Shaping a nanobody against the phosphocarrier protein HPr

A helical methionine, flanked by a histidine and an arginine, is the landmark of this site on HPr, a phosphocarrier protein from Clostridia. HPr is the target, and the binder is a 123-residue nanobody. All structures and binding effects here come from computation rather than measurement.

Target sequence: MVSKVVKVVNAEGLHMRPAGIVAKAAKDHPECEIMMKANGKDIKAKAVMQIMAAGIKKDTEVEIIVTGENEQAVLDEFVKMFEDGFGE

Starting binder: DVQLVESGGGLVQPGGSLRLSCAASGFTSSDIALGWFRQAPGKEREFIGAILVAIDFTFYAVSVKGRFTISRDNSKNTLYLQMNSLRPEDTAVYYCAAGDPSNFLDPNGNHYWGQGTLVTVSS

This is the structural model for those sequences.
């Protein structure tokens, strides 16, 4: 199990587009459990509706938690997506 | 202009299946959400599911997950809703919608809407 805290840089937060990118990436790693903690909520990264319900806005701190095969590489992939603002 | 035309609604028994179609045209960008909402009598419009076209990713409301499937035929510009294991509470007018991914879940958003197709699930 590995984790890192990232800050959301997107002006509109994790709206449906970045939320969908997170969920798609999480489903591409079925050997990993990928969780997020934000705004006092535990979020399954593969569940777009849970991400949207968390109300994650610009500058919100998100702890990304990865457990499984190649967990550090998978964590690094997710950290990079957040730091890049999901292409926004 | 964006146009959405639903078809395939009808009467079906509980436990049955039905496939809805939405002919969708006039889009100038692939950075859109295409999806389905429904409105039961006396209720507000409810999100069912959507595809994020730019990344080819589909997701669903909890109420229909595992029973409904969204698919798209790009060669025909058609969005489908396959509904299985239908229940009386699925009775509603079903709407195809297109809009900005940033606010697509809000049924009051500035989306493009079809005119709807009625699905009745009754024993």
């Amino acid at each position: 199990m590995v984790s890192k805290v990232v800050k959301v840089v997107n002006a509109e937060g994790l709206h449906m587009r970045p939320a969908g990118i997170v969920a798609k990436a999480a489903k591409d790693h079925p050997e990993c459990e990928i969780m997020m903690k934000a705004n006092g909520k535990d979020i399954k990264a593969k569940a777009v509706m849970q991400i949207m319900a968390a109300g994650i806005k610009k500058d919100t701190e998100v702890e990304i938690i990865v457990t499984g095969e190649n967990e550090q590489a998978v964590l690094d992939e997710f950290v990079k997506m957040f730091e890049d603002g999901f292409g926004e | 202009d964006v146009q959405l035309v639903e078809s395939g609604g009808g009467l079906v028994q509980p436990g049955g299946s039905l496939r809805l179609s939405c002919a969708a045209s006039g889009f100038t960008s692939s950075d859109i959400a295409l999806g389905w909402f429904r409105q039961a009598p006396g209720k507000e419009r409810e999100f069912i599911g959507a595809i994020l076209v730019a990344i080819d990713f589909t997701f669903y409301a909890v109420s229909v997950k595992g029973r409904f499937t969204i698919s798209r035929d790009n060669s025909k510009n058609t969005l489908y809703l396959q509904m299985n294991s239908l229940r009386p509470e699925d009775t509603a007018v079903y709407y195809c919608a297109a809009g900005d991914p940033s606010n697509f879940l809000d049924p009051n958003g500035n989306h493009y809407w079809g005119q709807g197709t009625l699905v009745t699930v009754s024993s």

Residues are numbered sequentially along each chain, without an antibody scheme. At the start, the binder's CDR2 and CDR3 loops meet around target Met16, while CDR1 reaches target Arg17. Each mutant carries replacements in the binder and is compared with the parent, the best design so far. Replacements carry forward only when a mutant becomes the parent.

How does T58A/P101F/S102Y look for binding? Result: promising; predicted binding improves, and this mutant becomes the parent. In CDR3, Pro101 touches only target Met16, whereas Phe101 also reaches His15 and Arg17. Tyr102 keeps serine's contact with target His15 and adds Glu12. Position 58 in CDR2 makes no lasting contact either way, so the added aromatic surface probably explains the gain.

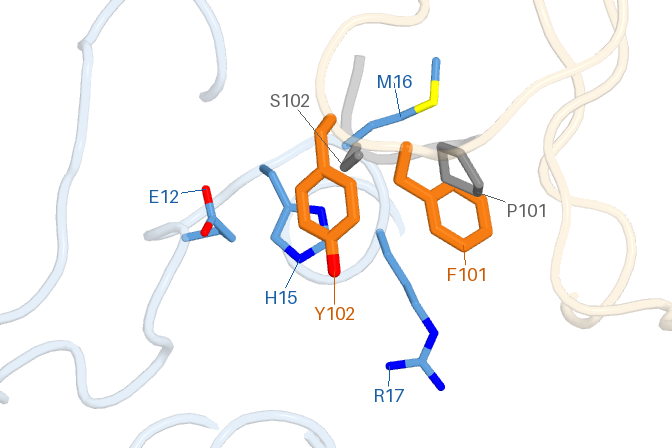
P101F and S102Y, old side chains in gray and new in orange, with target Glu12, His15, Met16 and Arg17 in blue. Dashes in these pictures mark polar contacts in a single prediction; the discussion ignores those that don't recur across predictions.

Does L52I make the binder less effective? Result: no, it is predicted to be more effective, and becomes the parent. Leucine and isoleucine at this CDR2 position both lie against target Met16. Branching nearer the backbone may fit better, but the contacts do not explain the gain.

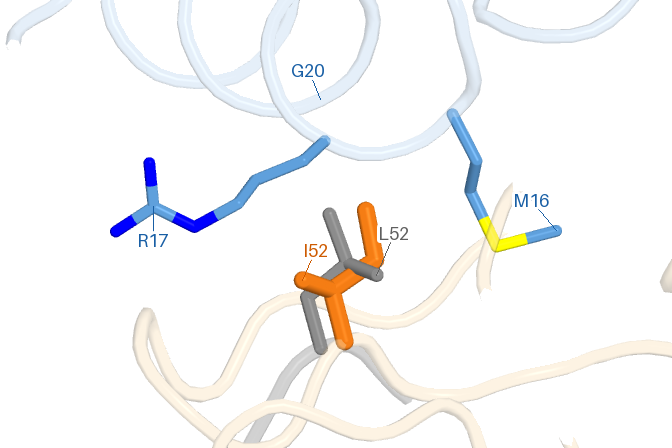
L52I beside target Met16, Arg17 and Gly20.

Does I55L/F101A leave binding unchanged? Result: no, predicted binding falls sharply. In CDR2, Leu55 preserves isoleucine's packing on target Gly20 and Ile21 and its backbone hydrogen bond to Lys24. Ala101 keeps target Met16 but loses His15 and Arg17, and binder Phe57 slips off target Gly20. The missing ring is the likelier cause, though neither replacement is tested alone.

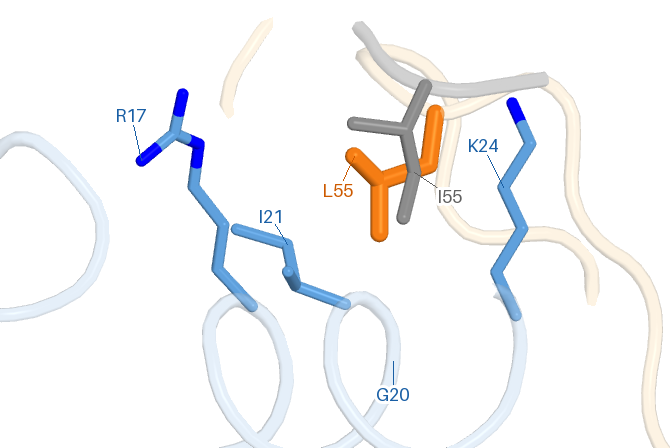
I55L beside target Arg17, Gly20, Ile21 and Lys24.

Does F57Q/F104M bind more tightly than the parent? Result: no, far less tightly in the prediction. The parent's Phe57, in CDR2, lies along target Gly20, Ala23, Lys24 and Lys27, while Phe104 in CDR3 touches target Met16. The mutant cannot be placed reliably, so blaming lost aromatic packing is an inference.

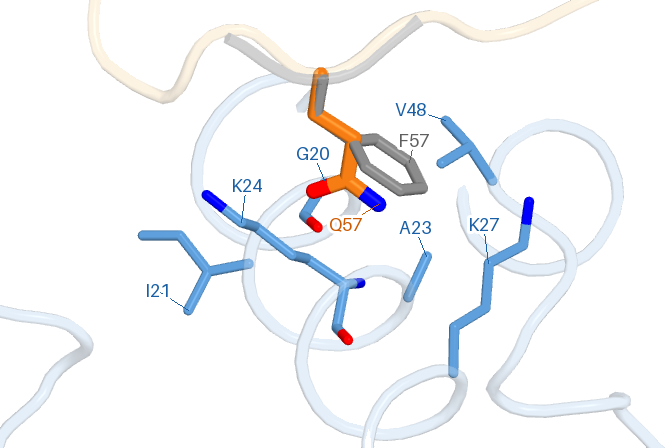
F57Q laid onto the parent's pose, near target Gly20, Ala23, Lys24 and Lys27.

Does A33I/F57W/L105Y make the binder stick better? Result: no, computed binding is much worse. In the parent, Ala33 of CDR1 grazes target Met16, Phe57 covers the helix, and Leu105 of CDR3 meets target Met49 and Met52. Every replacement adds bulk, which may crowd the interface, but no dependable pose emerges.

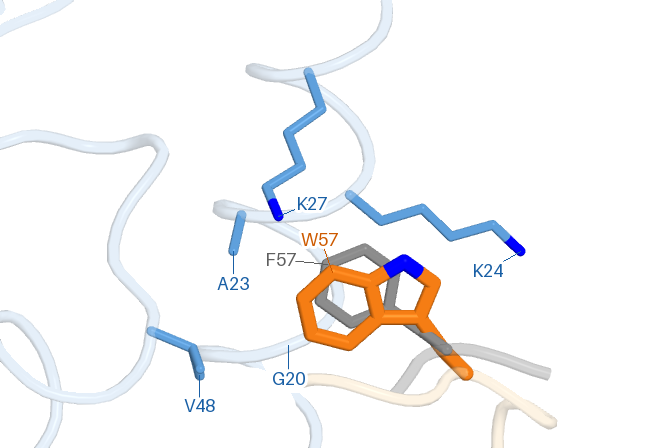
F57W beside target Gly20, Ala23, Lys24, Lys27 and Val48.

How does F57Y/F104I look for binding? Result: poor; predicted binding deteriorates greatly. Tyrosine adds a hydroxyl to the ring lying on the target helix, and isoleucine removes the ring beside target Met16. Either could hurt, and the mutant's contacts are too uncertain to tell.

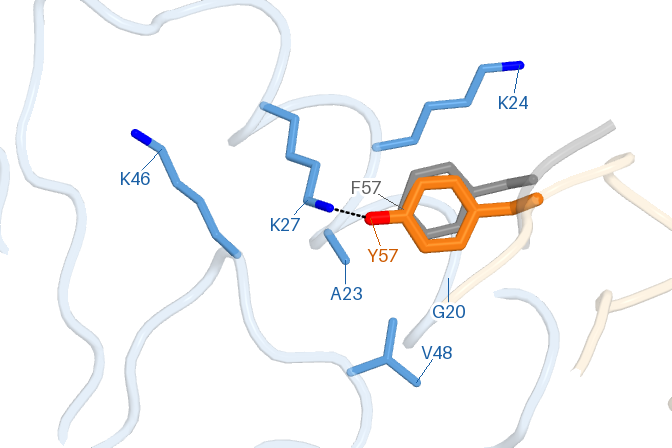
F57Y beside target Gly20, Ala23, Lys24, Lys27, Lys46 and Val48.

Does F101P/G109A render the binder less effective? Result: yes, it is predicted to be less effective. Restoring Pro101 keeps target Met16 but gives up His15 and Arg17, and binder Phe57 loses target Gly20. Position 109 in CDR3 has no stable contact before or after, which points again to the ring at 101.

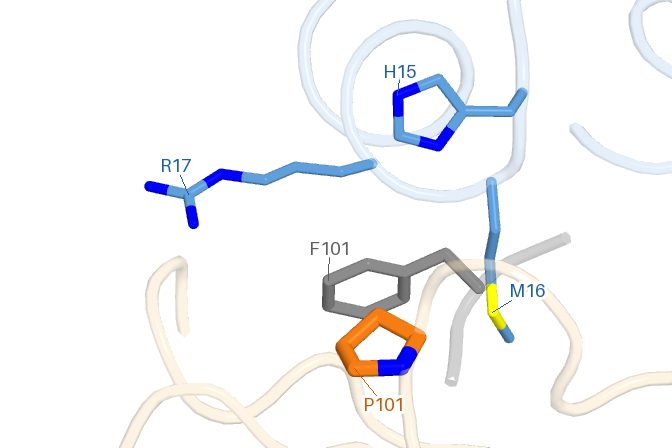
F101P beside target His15, Met16 and Arg17.

Does D31P/I52Q leave binding unchanged? Result: no, modelled binding drops steeply. Pro31 in CDR1 loses aspartate's salt bridge to target Arg17. Where Ile52 simply touches target Met16, Gln52 contacts Met16 and Arg17 and hydrogen bonds to their backbone. Meanwhile, binder Ile55 loses target Gly20 and its bond to Lys24. The new hydrogen bonds apparently cannot repay these losses.

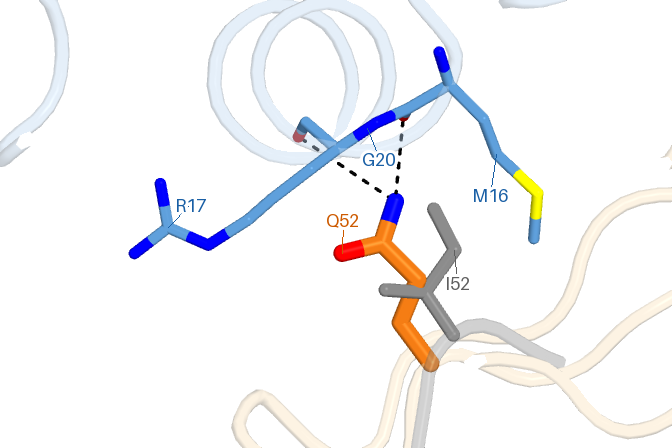
I52Q beside target Met16, Arg17 and Gly20.

Does F57H bind more tightly than the parent? Result: no, it is expected to bind far less tightly. This lone replacement leaves no trustworthy pose. Phenylalanine probably suits the flat patch at target Gly20 and Ala23, bordered by the hydrocarbon stems of Lys24 and Lys27, better than a smaller, polar ring does.

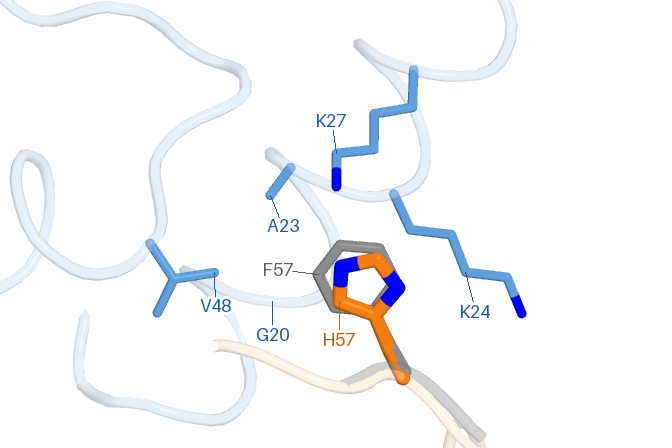
F57H laid onto the parent's pose, near target Gly20, Ala23, Lys24 and Lys27.

Does I52V/Y102D/L105V help the binder stick? Result: no, predicted binding is much worse. The pose is unresolved, but the valines shorten side chains that meet target Met16, Met49 and Met52 in the parent. Asp102 also puts a negative charge where tyrosine touches target Glu12 and His15. Looser packing and repulsion may both contribute.

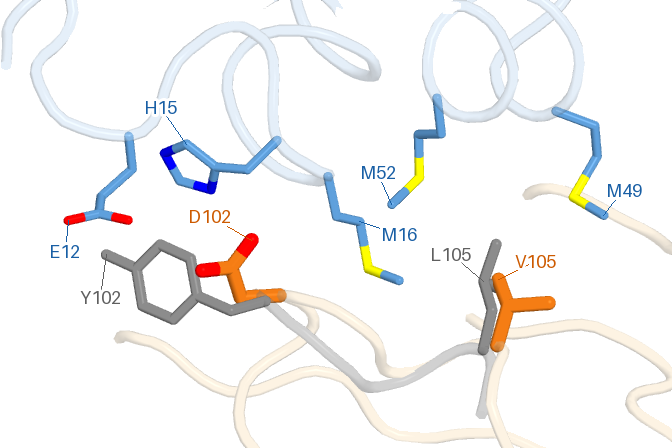
Y102D and L105V laid onto the parent's pose, near target Glu12, His15, Met49 and Met52.

How does F59M/Y102K look for binding? Result: promising; computed binding improves, and this mutant becomes the parent. In CDR2, Met59 keeps phenylalanine's contacts with target Met16 and Val48 but leaves Met49, as does the binder's framework Phe47. Lys102 retains target Glu12 without His15, and binder Asp31 gains packing against target Arg17. Methionine's flexibility or lysine's positive charge near the glutamate could help; their effects are not separated.

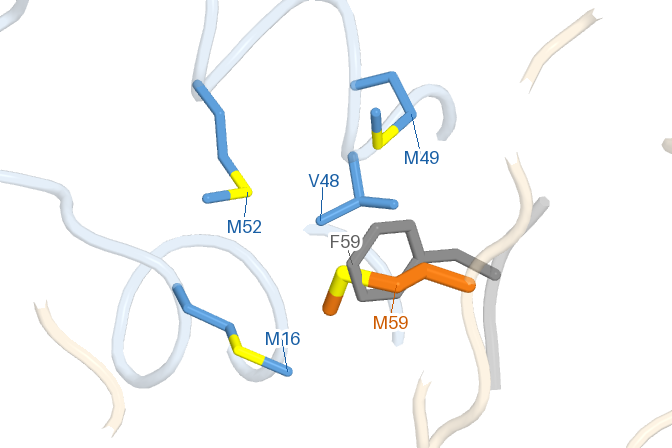
F59M beside target Met16, Val48, Met49 and Met52.

Does D31Q/F57R/K102L make the binder less effective? Result: yes, far less effective in the prediction. The replacements remove the charge paired with target Arg17, put a charge on the helix patch, and take lysine away from target Glu12. All are plausible costs, though no reliable pose shows the new contacts.

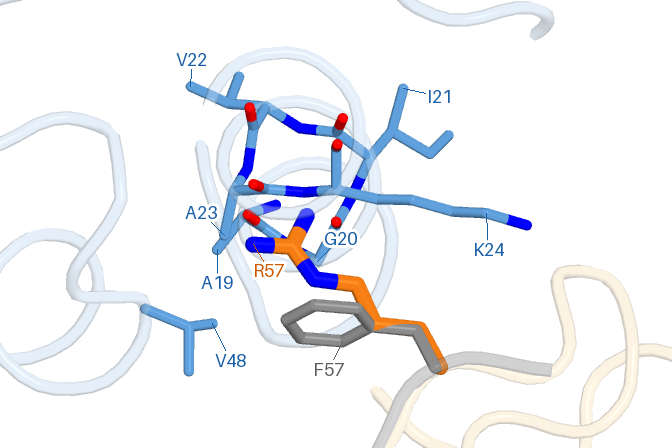
F57R laid onto the parent's pose, near target Gly20, Ala23, Lys24 and Val48.

Does S30D/A58T/M59F leave binding unchanged? Result: no, predicted binding goes down. Positions 30, in CDR1, and 58 make no persistent contact in either design. Phe59 and binder Phe47 regain target Met49, while binder Asp31 loses its packing on target Arg17. This hints that methionine suits position 59 better, despite touching less of the target.

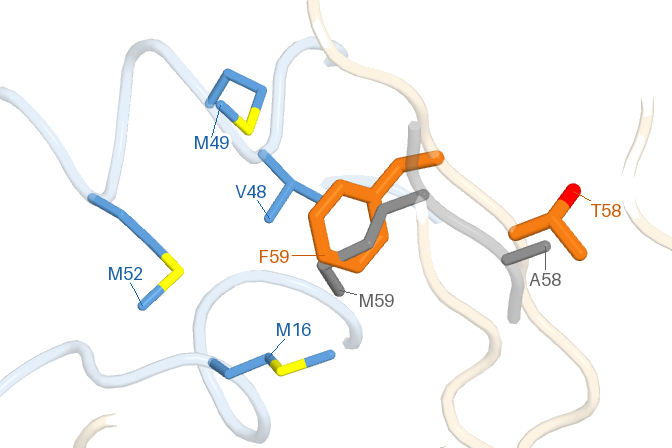
M59F and A58T with target Met16, Val48, Met49 and Met52.

Does A54D bind more tightly than the parent? Result: no, less tightly as modelled. Ala54 in CDR2 has no regular partner, whereas Asp54 forms a salt bridge with target Arg17, and binder Asp31 loses that arginine. Binder Leu105 gains target Met16, but binder Phe57 loses target Lys27. The new salt bridge seems to displace a more useful one.

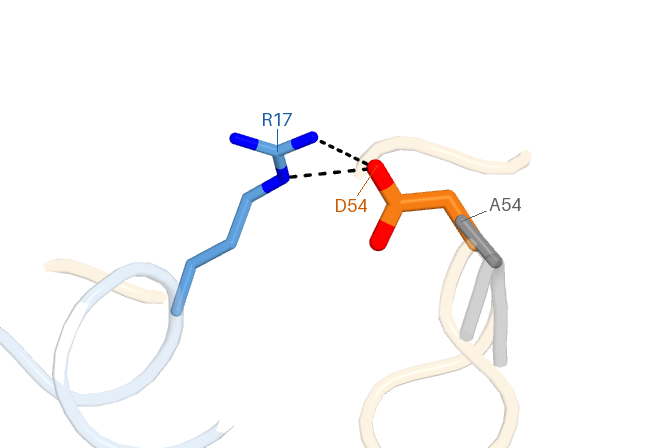
A54D beside target Arg17.

Does F57W/L105G make the binder stick better? Result: no, expected binding is far worse. Tryptophan may be too large for Phe57's place on the helix, and glycine removes the side chain that meets target Met49 and Met52. Without a credible pose, both explanations remain tentative.

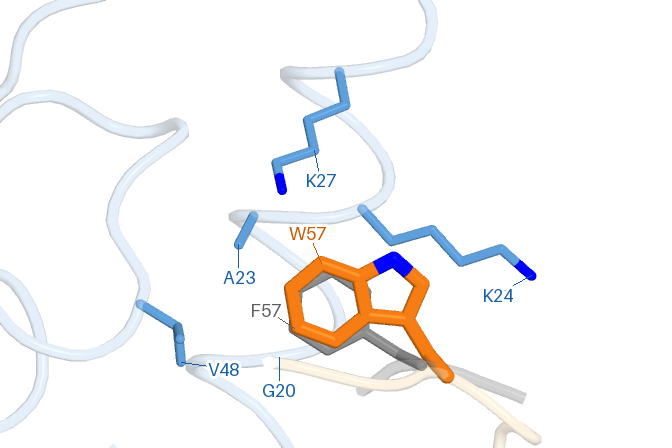
F57W with target Gly20, Ala23, Lys24, Lys27 and Val48.

How does M59F/F101P look for binding? Result: poor; predicted binding deteriorates. Phe59 regains target Met49, and other contacts form with target His15, Met16 and Met49. However, Pro101 cannot reach target Arg17, binder Asp31 stops packing against it, and binder Ala33 leaves target Met16. Covering the arginine appears to matter more than those gains.

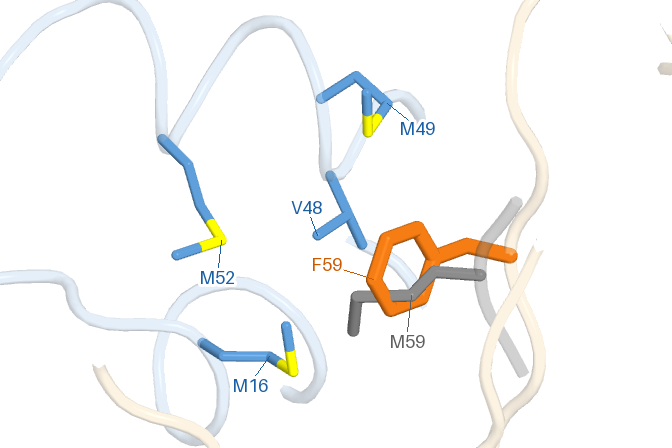
M59F beside target Met16, Val48, Met49 and Met52.

Does D31N/I55T render the binder less effective? Result: yes, it is computed to be much less effective. Asparagine lacks the charge that pairs with target Arg17, and threonine offers less nonpolar surface to target Gly20 and Ile21. The mutant's placement is uncertain, and either change could contribute.

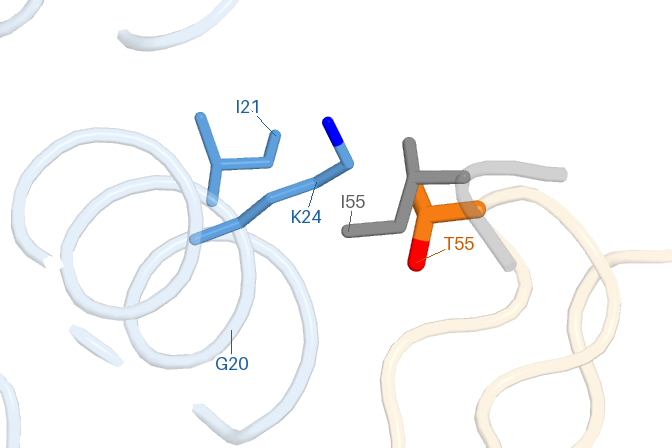
I55T beside target Gly20, Ile21 and Lys24.

Does D31N alone leave binding unchanged? Result: no, predicted binding falls a long way. Asp31 packs and forms a salt bridge with target Arg17, whereas the similarly sized Asn31 only brushes it. A new salt bridge from binder Lys102 to target Glu12 does not compensate, which argues that the charge at 31 matters.

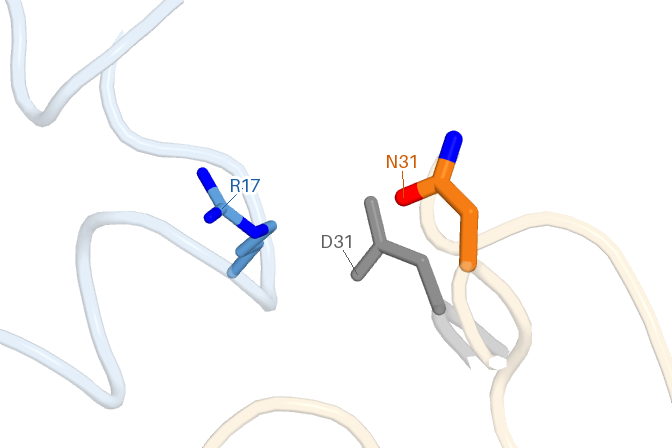
D31N beside target Arg17.

Does F101R bind more tightly than the parent? Result: no, it is predicted to bind far less tightly. The parent's Phe101 rests against target Met16 and Arg17. Arginine probably sacrifices that packing and repels the target's arginine, although the mutant has no settled pose to confirm this.

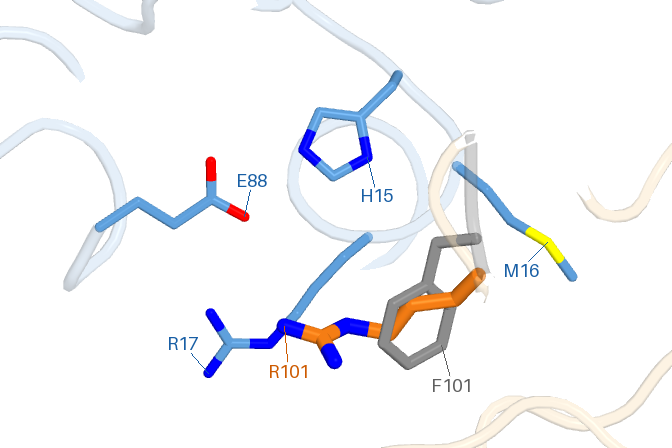
F101R beside target His15, Met16, Arg17 and Glu88.

The best design overall is T58A/P101F combined with L52I and F59M, with position 102 passing through tyrosine to lysine: L52I/T58A/F59M/P101F/S102K. It is predicted to bind far better than the start, with moderate confidence in its interface.

Final binder: DVQLVESGGGLVQPGGSLRLSCAASGFTSSDIALGWFRQAPGKEREFIGAIIVAIDFAMYAVSVKGRFTISRDNSKNTLYLQMNSLRPEDTAVYYCAAGDFKNFLDPNGNHYWGQGTLVTVSS

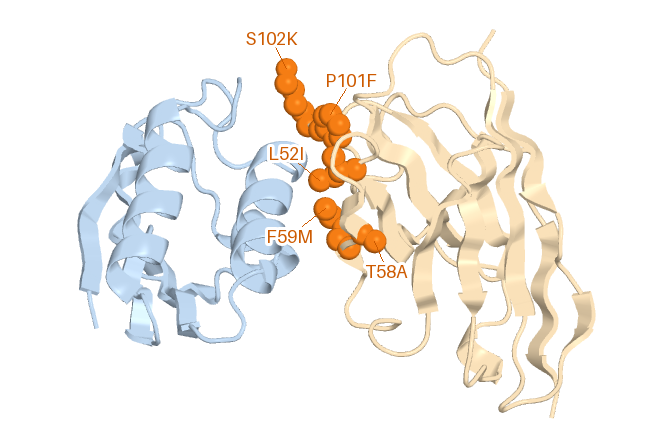
The final complex, with the target pale blue, the binder pale orange and side chains that differ from the start as orange spheres.

The predictions favor a binder that surrounds target Met16 with nonpolar side chains, here Ala33, Ile52, Met59, Phe101 and Phe104. They favor holding target Arg17 with both a negative charge, binder Asp31, and a ring, binder Phe101. The helix around target Gly20 takes binder Phe57, with Ile55 alongside. Binder Leu105 covers target Met49 and Met52, and binder Lys102 sits by target Glu12. Single replacements support the choices at 31, 52, 57 and 101; the rest are inferred from combinations.

The predictions discourage neutralizing Asp31, adding a competing acid at 54, and shrinking or charging Phe101. Every mutant that replaces Phe57 fares far worse, even with another aromatic ring. A new hydrogen bond or salt bridge appears to be a poor trade when it disturbs these contacts.